# Mutational analysis of a minibinder against a Streptomyces NO VEIN domain protein

The binder covered a largely nonpolar group of helices and an adjoining strand edge on its target, the Protein NO VEIN C-terminal domain-containing protein from Streptomyces. The 72-residue minibinder faced this surface with its helix and third strand.

Target sequence: MLTTIRRYPPPGIDTQTARRDLWRQCGGPIDDVPILLDILIHMGLVEAQDTRLKVTKAGVKIATQDHQSGGKLLGLALIRSGLFAGQARSLLEVSNINPSRSLSCPKELALSVAPQLTGILRRFTGAVALTDQLTVAADLVAEISDVWSLLPPTAGPEIDFRKDMGNRGELYSYRYCRSIASDAAKVRWVARDDETLGYDIEDLNLTPKRLIEVKASGETAVRFFLSRNEWRMAHRFESAYEIHFWGGVSLKTPAKDEFDKLTKLGYPLIFRGLEGLLASKHLTAMPTQYLVTQADGD

Starting binder: SPKKIKFLDDQYFKKTDPKTGKPYYLIIIYFEFDGEKEVYIYRFYTDDEEQAKAFIKLLKGLLRFVYEVPLN

Predicted starting complex, target first:
């Protein structure tokens, strides 16, 4: 018996968690519906008609290739499926496009924002290198950029997940700050009105006022990005600039219940005086977009 | 060193579903990952042997992908 997935909105795929979650998400009891079949159907390589399965023309083309060519075509089909659209956007945002039109990104950064997509890309040996840098040859960048540019800018499953997570984090910090403020009306959620400010919340109960940037993650490990503007704000305002980190945000429970759970676990984690925290090595940072290479030395 | 999947064998057997009377191939893929042997078993509903063989190749390709994509 075949269970067909009518919609496939994958959360970001972590290999160990993804093996368990893919089994669970594809139809309850794992013994009846393999997750891998559902992925192949989503990619358009297999189709279901009633209770029968058929490998599509695209699937047959891939299956009849030699080992190396078939693996490349499968990887491209997986990239084109949109399953990793959010990772692709994140990777493009943090990567440098060189004058040669190749893409480069520090290894740790690429693995942080696009772990599964980086794994896909490294299977294109000769066109992709993963050393201290992820490097993608210009021809491959051109081939996959057309697909990525055609993806909806905010409609992908991962993009909606990240926007909703960011919104939850901001809501949680807003509630937290109001709960501890002497005058809750002096806590303002400014990011709803202007996302270009470099912070999300301001607390006017303090002099100088507190500027609060909020970061949220589904993971408990402290890892987040600061934009160029946020980095400048953190440097300029020193201890008046706070970063609130909310980890373990799932979006699967009502926001009130999740807020109550996370505050009991000790969230938000508050980082004040970023320069001092970096100097003492309590935090580490890797700047984006300033990797300088000698273009004429090659 | 990076952990890699090692395919040991794959088999397929034409069967008939006793409840529906529909033909399928019982597909069995034996592989090893990180020193552990695993078996994947699927019922691929088709009466076309070439379809079953193509599906096995796609499935092995995707299995290599799922197992070998690193996590942090």
């Amino acid at each position: 018996m075949l269970t067909t997935i009518r919609r496939y909105p994958p959360p970001g795929i972590d290999t160990q968690t993804a093996r368990r979650d893919l089994w669970r998400q594809c139809g309850g009891p794992i013994d009846d519906v393999p997750i891998l079949l559902d992925i192949l159907i989503h990619m358009g390589l297999v189709e279901a008609q009633d209770t029968r399965l058929k490998v599509t023309k695209a699937g047959v083309k891939i299956a009849t290739q030699d080992h190396q060519s078939g693996g490349k075509l499968l990887g491209l089909a997986l990239i084109r499926s949109g399953l990793f659209a959010g990772q692709a956007r994140s990777l493009l945002e943090v990567s440098n496009i060189n004058p040669s039109r190749s893409l480069s990104c520090p290894k740790e950064l690429a693995l942080s924002v696009a772990p599964q997509l980086t794994g896909i890309l490294r299977r294109f040996t000769g066109a992709v290198a993963l050393t201290d840098q992820l490097t993608v040859a210009a021809d491959l960048v051109a081939e996959i950029s057309d697909v990525w540019s055609l993806l909806p800018p905010t409609a992908g499953p991962e993009i909606d997940f990240r926007k909703d997570m960011g919104n939850r984090g901001e809501l949680y910090s807003y509630r937290y700050c109001r709960s501890i403020a002497s005058d809750a009306a002096k806590v303002r959620w400014v990011a709803r009105d202007d996302e270009t400010l470099g912070y999300d919340i301001e607390d006017l109960n303090l002099t100088p006022k507190r500027l609060i940037e909020v970061k949220a993650s589904g993971e408990t490990a402290v890892r987040f990005f600061l934009s160029r503007n946020e980095w400048r704000m953190a440097h300029r305002f020193e201890s008046a600039y706070e970063i609130h980190f909310w980890g373990g945000v799932s979006l699967k429970t009502p926001a009130k219940d999740e807020f109550d759970k996370l505050t009991k676990l000790g969230y938000p984690l508050i980082f004040r005086g970023l320069e001092g925290l970096l100097a003492s090595k309590h935090l580490t940072a890797m700047p984006t977009q300033y990797l300088v290479t000698q273009a004429d030395g090659d | 060193s990076p952990k890699k999947i090692k395919f040991l064998d794959d088999q397929y057997f034409k069967k008939t579903d006793p409840k529906t009377g529909k033909p399928y191939y019982l597909i069995i893929i034996y592989f090893e990952f990180d020193g552990e042997k695993e078996v994947y078993i699927y019922r691929f509903y088709t009466d076309d042997e070439e379809q079953a063989k193509a599906f096995i190749k796609l499935l092995k390709g995707l299995l290599r992908f799922v197992y070998e994509v690193p996590l942090n």

All structures and outcomes came from computational prediction, not from experiment. Each variant was compared with the template, the best design up to that point.

## 1. F65Y/E68M

In the binder's helix, Phe65 lay against target Leu78, Ile120 and Arg123, and Glu68 formed a salt bridge with that arginine. Predicted affinity was retained, and the template stood. Tyr65 added a hydrogen bond to the backbone of target Gly71, while Met68 merely rested on Arg123, so gain and loss may have cancelled.

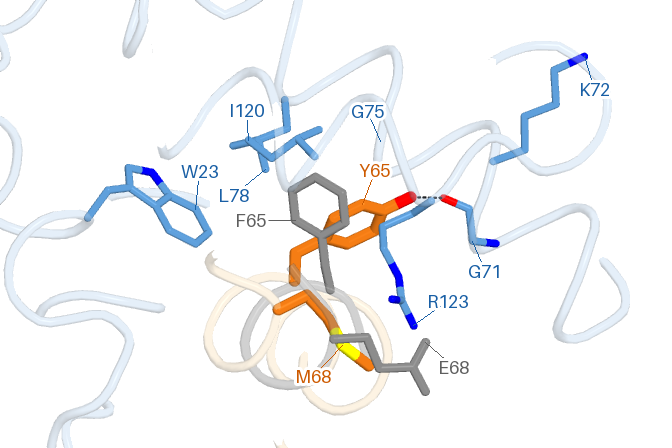
F65Y/E68M near Gly71 and Arg123, with old side chains gray, new ones orange and target residues blue. The close-ups each come from a single predicted structure, whose polar contacts are dashed; some don't hold up in repeat predictions, and the text doesn't count them.

## 2. E38L/Y67K

Neither Glu38, in the binder's third strand, nor Tyr67, in its helix, touched the target steadily. With E38L/Y67K, the binder was predicted to hold the target more firmly, and it became the template. The pose shifted, but neither new residue made a stable contact that would explain the gain.

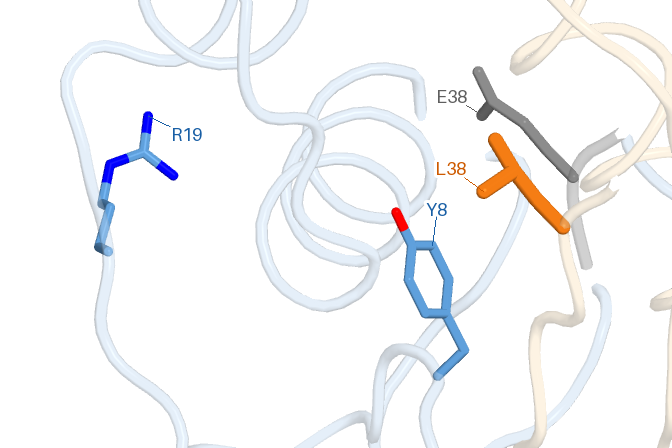
E38L with target Tyr8 and Arg19.

## 3. L38E/V66I/K67Y

This variant reversed both preceding mutations and replaced the binder's helical Val66, which touched target Trp23, Cys26 and Leu36. The combination weakened the modelled interaction. Ile66 only grazed Trp23 and Leu36, and binder Lys22 lost its hydrogen bond to target Thr51, although the reversions alone might account for the decline.

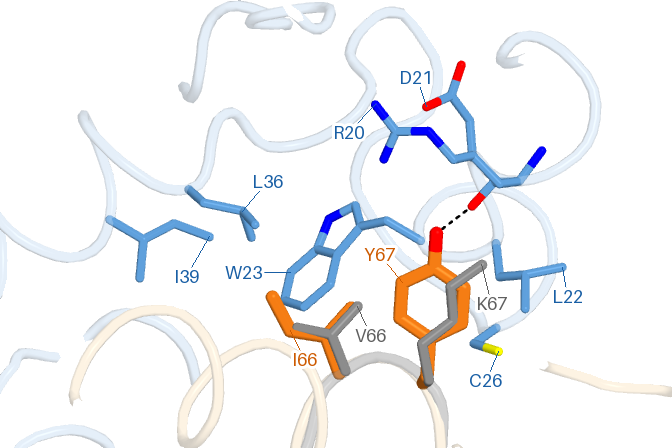
V66I/K67Y with target Trp23, Cys26 and Leu36.

## 4. Q51E/V69I

The binder's helical Gln51 hydrogen-bonded to the backbone of target Val55, and its loop residue Val69 met target Gln116 and Gly119. After Q51E/V69I, the binder was expected to bind as before, leaving the template unchanged. Glu51 traded the backbone bond for a salt bridge with target Arg52, and Ile69 met Gly119 and Ile120, apparently an even exchange.

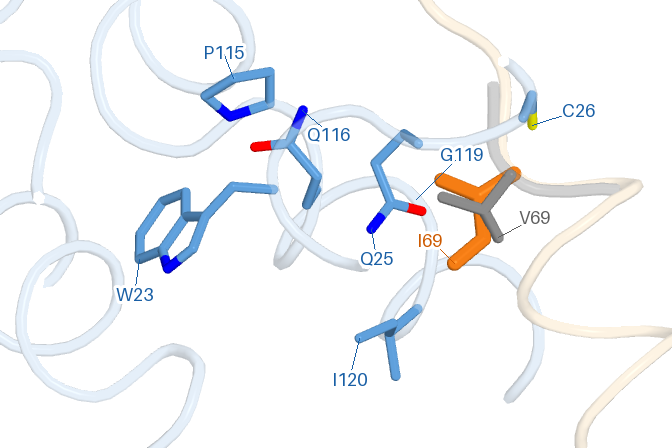
V69I with target Gln116, Gly119 and Ile120.

## 5. V39G/F44Y/L62F

In the binder's third strand, Val39 had no stable partner and Phe44 touched target Leu53. Its helical Leu62 sat among target Leu36, Ile39, Leu40 and Leu78. For this variant, predicted binding deteriorated sharply, and no reliable pose emerged. Phenylalanine may have crowded the site, or glycine destabilized the strand, but no mutation was tested alone.

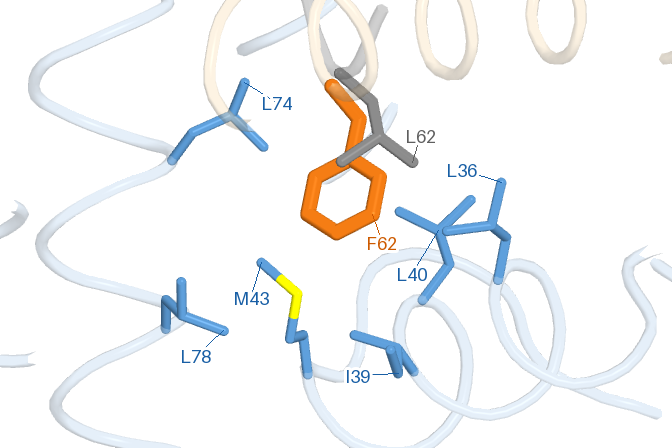
L62F with target Leu36, Ile39, Leu40 and Leu78.

## 6. V39T/T46N

Binder Val39 and Thr46, the latter in the loop after the third strand, both lacked steady target contacts. Computed affinity improved, and the variant became the template. Thr39 still had no partner, but Asn46 hydrogen-bonded to the backbone of target Leu53, and binder Tyr45 regained a backbone bond to that residue. Securing the strand edge plausibly helped, though T46N was not isolated.

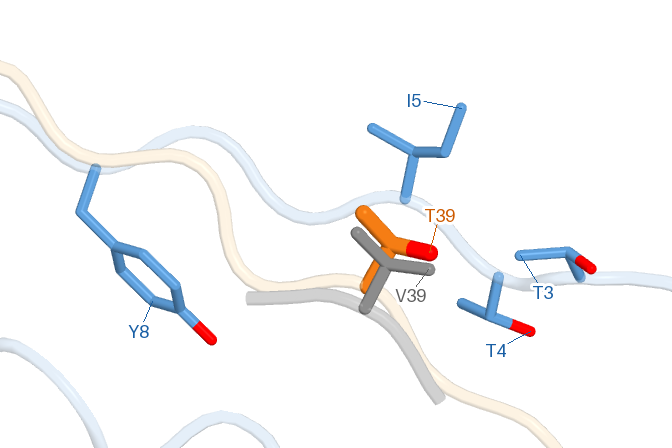
V39T with target Thr3, Thr4, Ile5 and Tyr8.

## 7. K57S/L62I

On the binder's helix, Lys57 touched target Ala63, and Leu62 met target Leu36, Ile39, Leu40 and Leu78. With K57S/L62I, the modelled binder held the target about as firmly, and the template stood. Ser57 hydrogen-bonded to the Ala63 backbone, and Ile62 kept leucine's partners, suggesting that either aliphatic shape fitted.

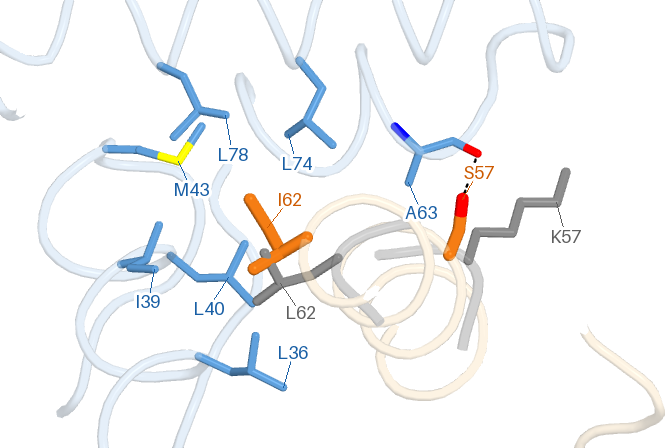
K57S/L62I with target Leu36, Leu40, Ala63 and Leu78.

## 8. K22D/Y42E/F55L

In the binder's strands, Lys22 brushed target Thr51, and Tyr42 touched target Val33 and Leu53. Its helical Phe55 met target Leu37, Val46 and Val55. These mutations strengthened the predicted interaction and were carried forward. Asp22 stayed peripheral, Glu42 and Leu55 both lay against Leu37, and binder Leu59 reached target Leu40. Removing two aromatic rings may have let the helix settle better.

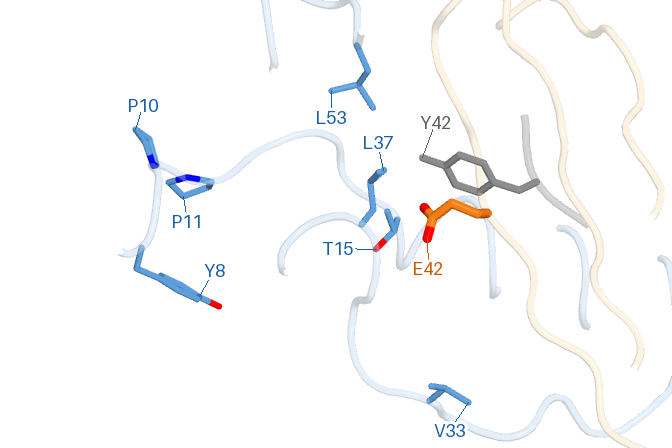
Y42E with target Val33, Leu37 and Leu53.

## 9. F44M/L63K

Binder Phe44 rested on target Leu53, and the binder's helical Leu63 on target Leu36. After F44M/L63K, the binder was expected to bind far more loosely. Met44 kept its partner, but binder Lys63 and Tyr40 lost Leu36, and Tyr45 lost its backbone bond. A charge beside this nonpolar patch was a plausible cause, though methionine may have contributed.

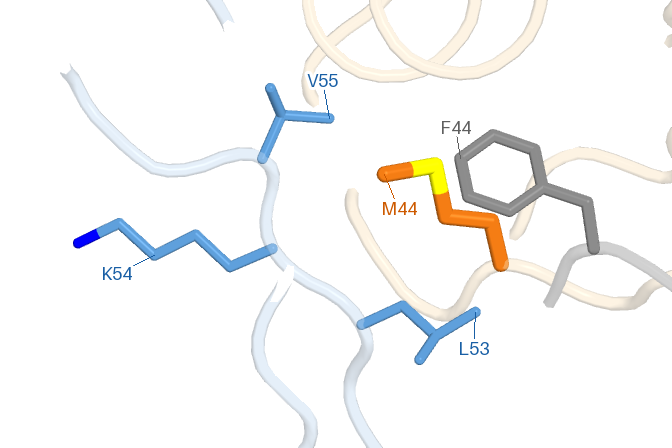
F44M with target Leu53, Lys54 and Val55.

## 10. L59P/L71R

The binder's mid-helix Leu59 contacted target Leu36 and Leu40, whereas Leu71 in its tail had no steady partner. For this variant, computed binding deteriorated greatly. The complex could not be modelled with confidence. Proline, lacking a backbone amide hydrogen, may have broken the helix.

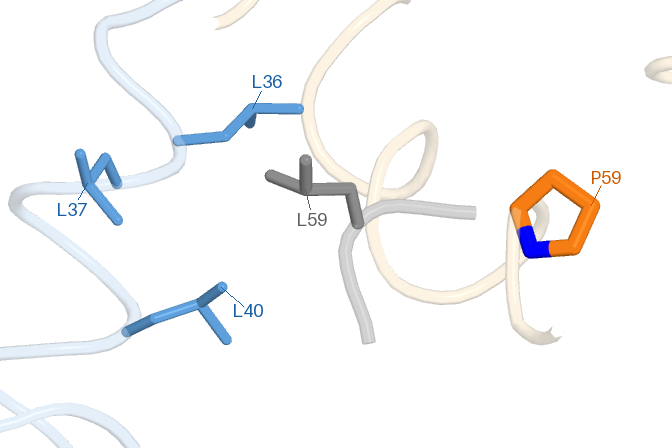
L59P laid onto the template's pose, with target Leu36, Leu37 and Leu40.

## 11. L58F/F65S/N72D

Binder Leu58 nestled among target Leu40, Leu45, Gly59, Ile62 and Ala63. Binder Phe65 covered the patch around target Leu78 and Ile120, and terminal Asn72 grazed target Leu111. Predicted affinity fell far below the template's, and the pose was uncertain. Overfilling one site while emptying another could explain this.

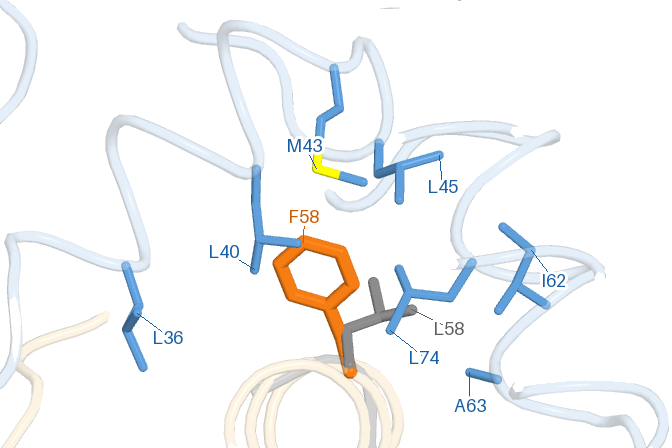
L58F laid onto the template's pose, with target Leu40, Leu45 and Ile62.

## 12. P70Y/N72Y

In the binder's tail, Pro70 and Asn72 only skimmed target Gln116 and Leu111, respectively. With P70Y/N72Y, the binder was predicted to hold on about as firmly, and the template was kept. Tyr70 reached target Leu22, Cys26, Pro34 and Leu36, and Tyr72 met target Leu83 and Phe84. Rearrangement may have offset these additions.

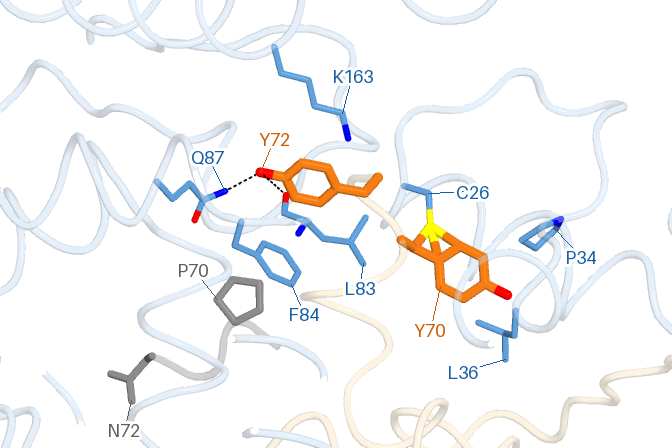
P70Y/N72Y with target Cys26, Pro34, Leu83 and Phe84, the old binder laid onto the new pose.

## 13. P23N/N46D

Pro23, in the binder's second strand, brushed target Arg52, and binder Asn46 bonded to the target's Leu53 backbone. The pair of mutations weakened the computed interaction. Asn23 made no stable contact, and Asp46 exchanged the backbone bond for a salt bridge with Arg52. Aspartate cannot donate a hydrogen bond as asparagine can, which may have mattered, as may the loss of proline's rigidity.

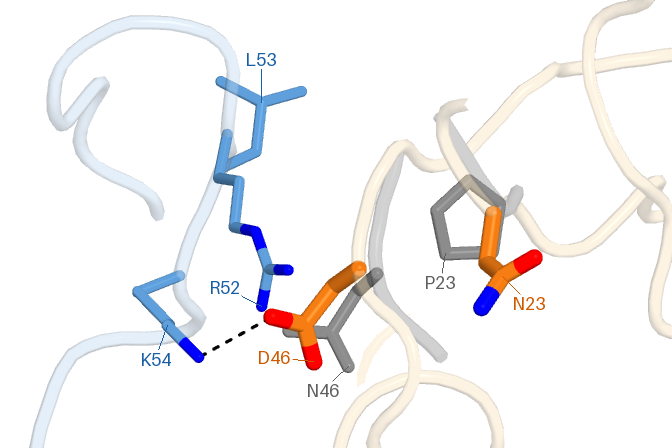
P23N/N46D with target Arg52, Leu53 and Lys54.

## 14. L55I/L58V/R64S

Along the binder's helix, Leu55 touched target Leu37, Leu58 filled the site between target Leu40 and Ala63, and Arg64 had no steady partner. After these mutations, looser binding was predicted. Ile55 added target Val55 and Ser64 grazed target Arg123, but Val58 lost target Leu45, Ile62 and Ala63, suggesting that valine was too short.

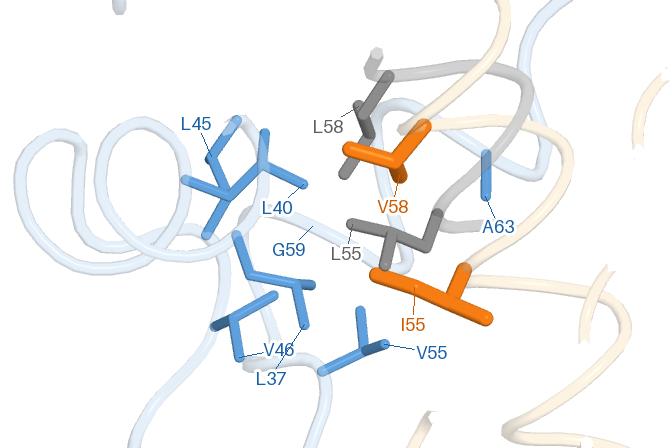
L55I/L58V with target Leu37, Leu40, Leu45 and Val55.

## 15. I41V/K57F

The binder's strand residue Ile41 touched target Ile30, and its helical Lys57 touched target Ala63. For this variant, modelled binding persisted essentially unchanged, and the template stood. Val41 lost Ile30, while Phe57 spread over target Ile62, Ala63, His67 and Gly70. Either the effects cancelled or neither position mattered much.

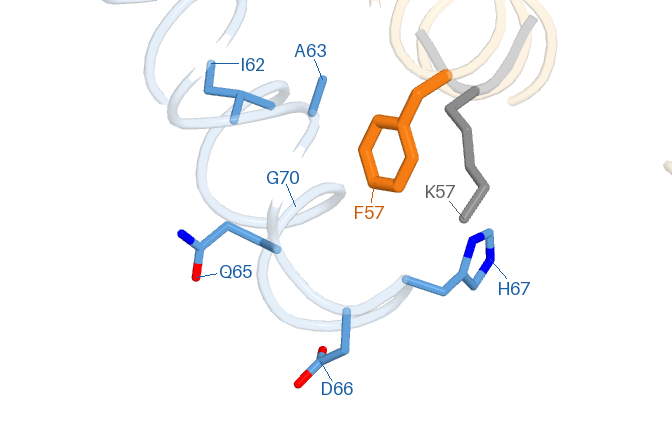
K57F with target Ile62, Ala63, His67 and Gly70.

## 16. L63V/F65N

Binder Leu63 touched target Leu36, and binder Phe65 met target Leu74, Gly75, Leu78, Ile120 and Arg123. Predicted affinity diminished. Val63 kept Leu36, whereas Asn65 retained only Leu78 and a hydrogen bond to Arg123, which probably could not replace the ring's broad packing.

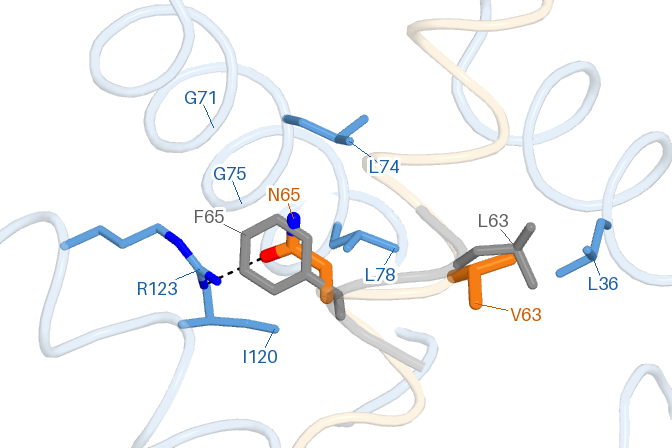
L63V/F65N with target Leu36, Leu78, Ile120 and Arg123.

## What the predictions favored

The best design was variant 8, which carried K22D/E38L/V39T/Y42E/T46N/F55L/Y67K and was predicted to bind far better than the starting binder.

Final binder: SPKKIKFLDDQYFKKTDPKTGDPYYLIIIYFEFDGEKLTYIERFYNDDEEQAKALIKLLKGLLRFVKEVPLN

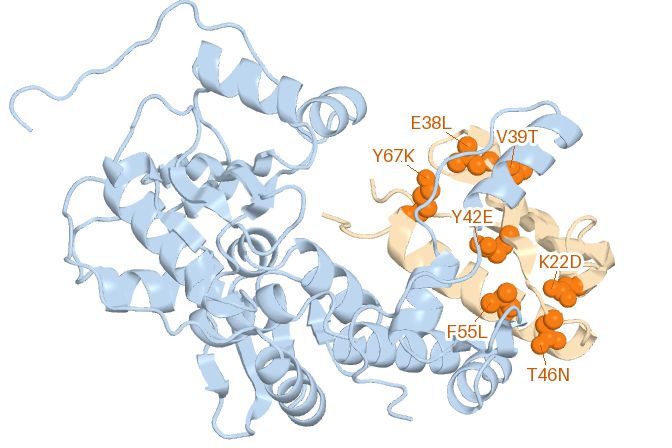
The final complex, with the target pale blue, the binder pale orange and side chains differing from the start as orange spheres.

The predictions favored an intact binder helix presenting leucines at 55, 58, 59, 62 and 63 to the nonpolar surface around target Leu36, Leu37 and Leu40, with isoleucine tolerated at 62. Binder position 65 suited an aromatic ring against target Leu78 and Ile120. At the target's strand edge, the favored arrangement had binder Phe44 against Leu53, with Tyr45 and Asn46 hydrogen-bonded to its backbone. Binder Leu38 and Lys67 helped as a pair, for reasons the contacts did not reveal.

Extra aromatics at binder positions 57, 70 and 72 brought no net predicted gain. Because mutations came in groups, the changes to avoid remained inferences: proline within the helix, charge at 63, bulky rings at 58 or 62, a shorter side chain at 58, small polar residues at 65, and aspartate at 46.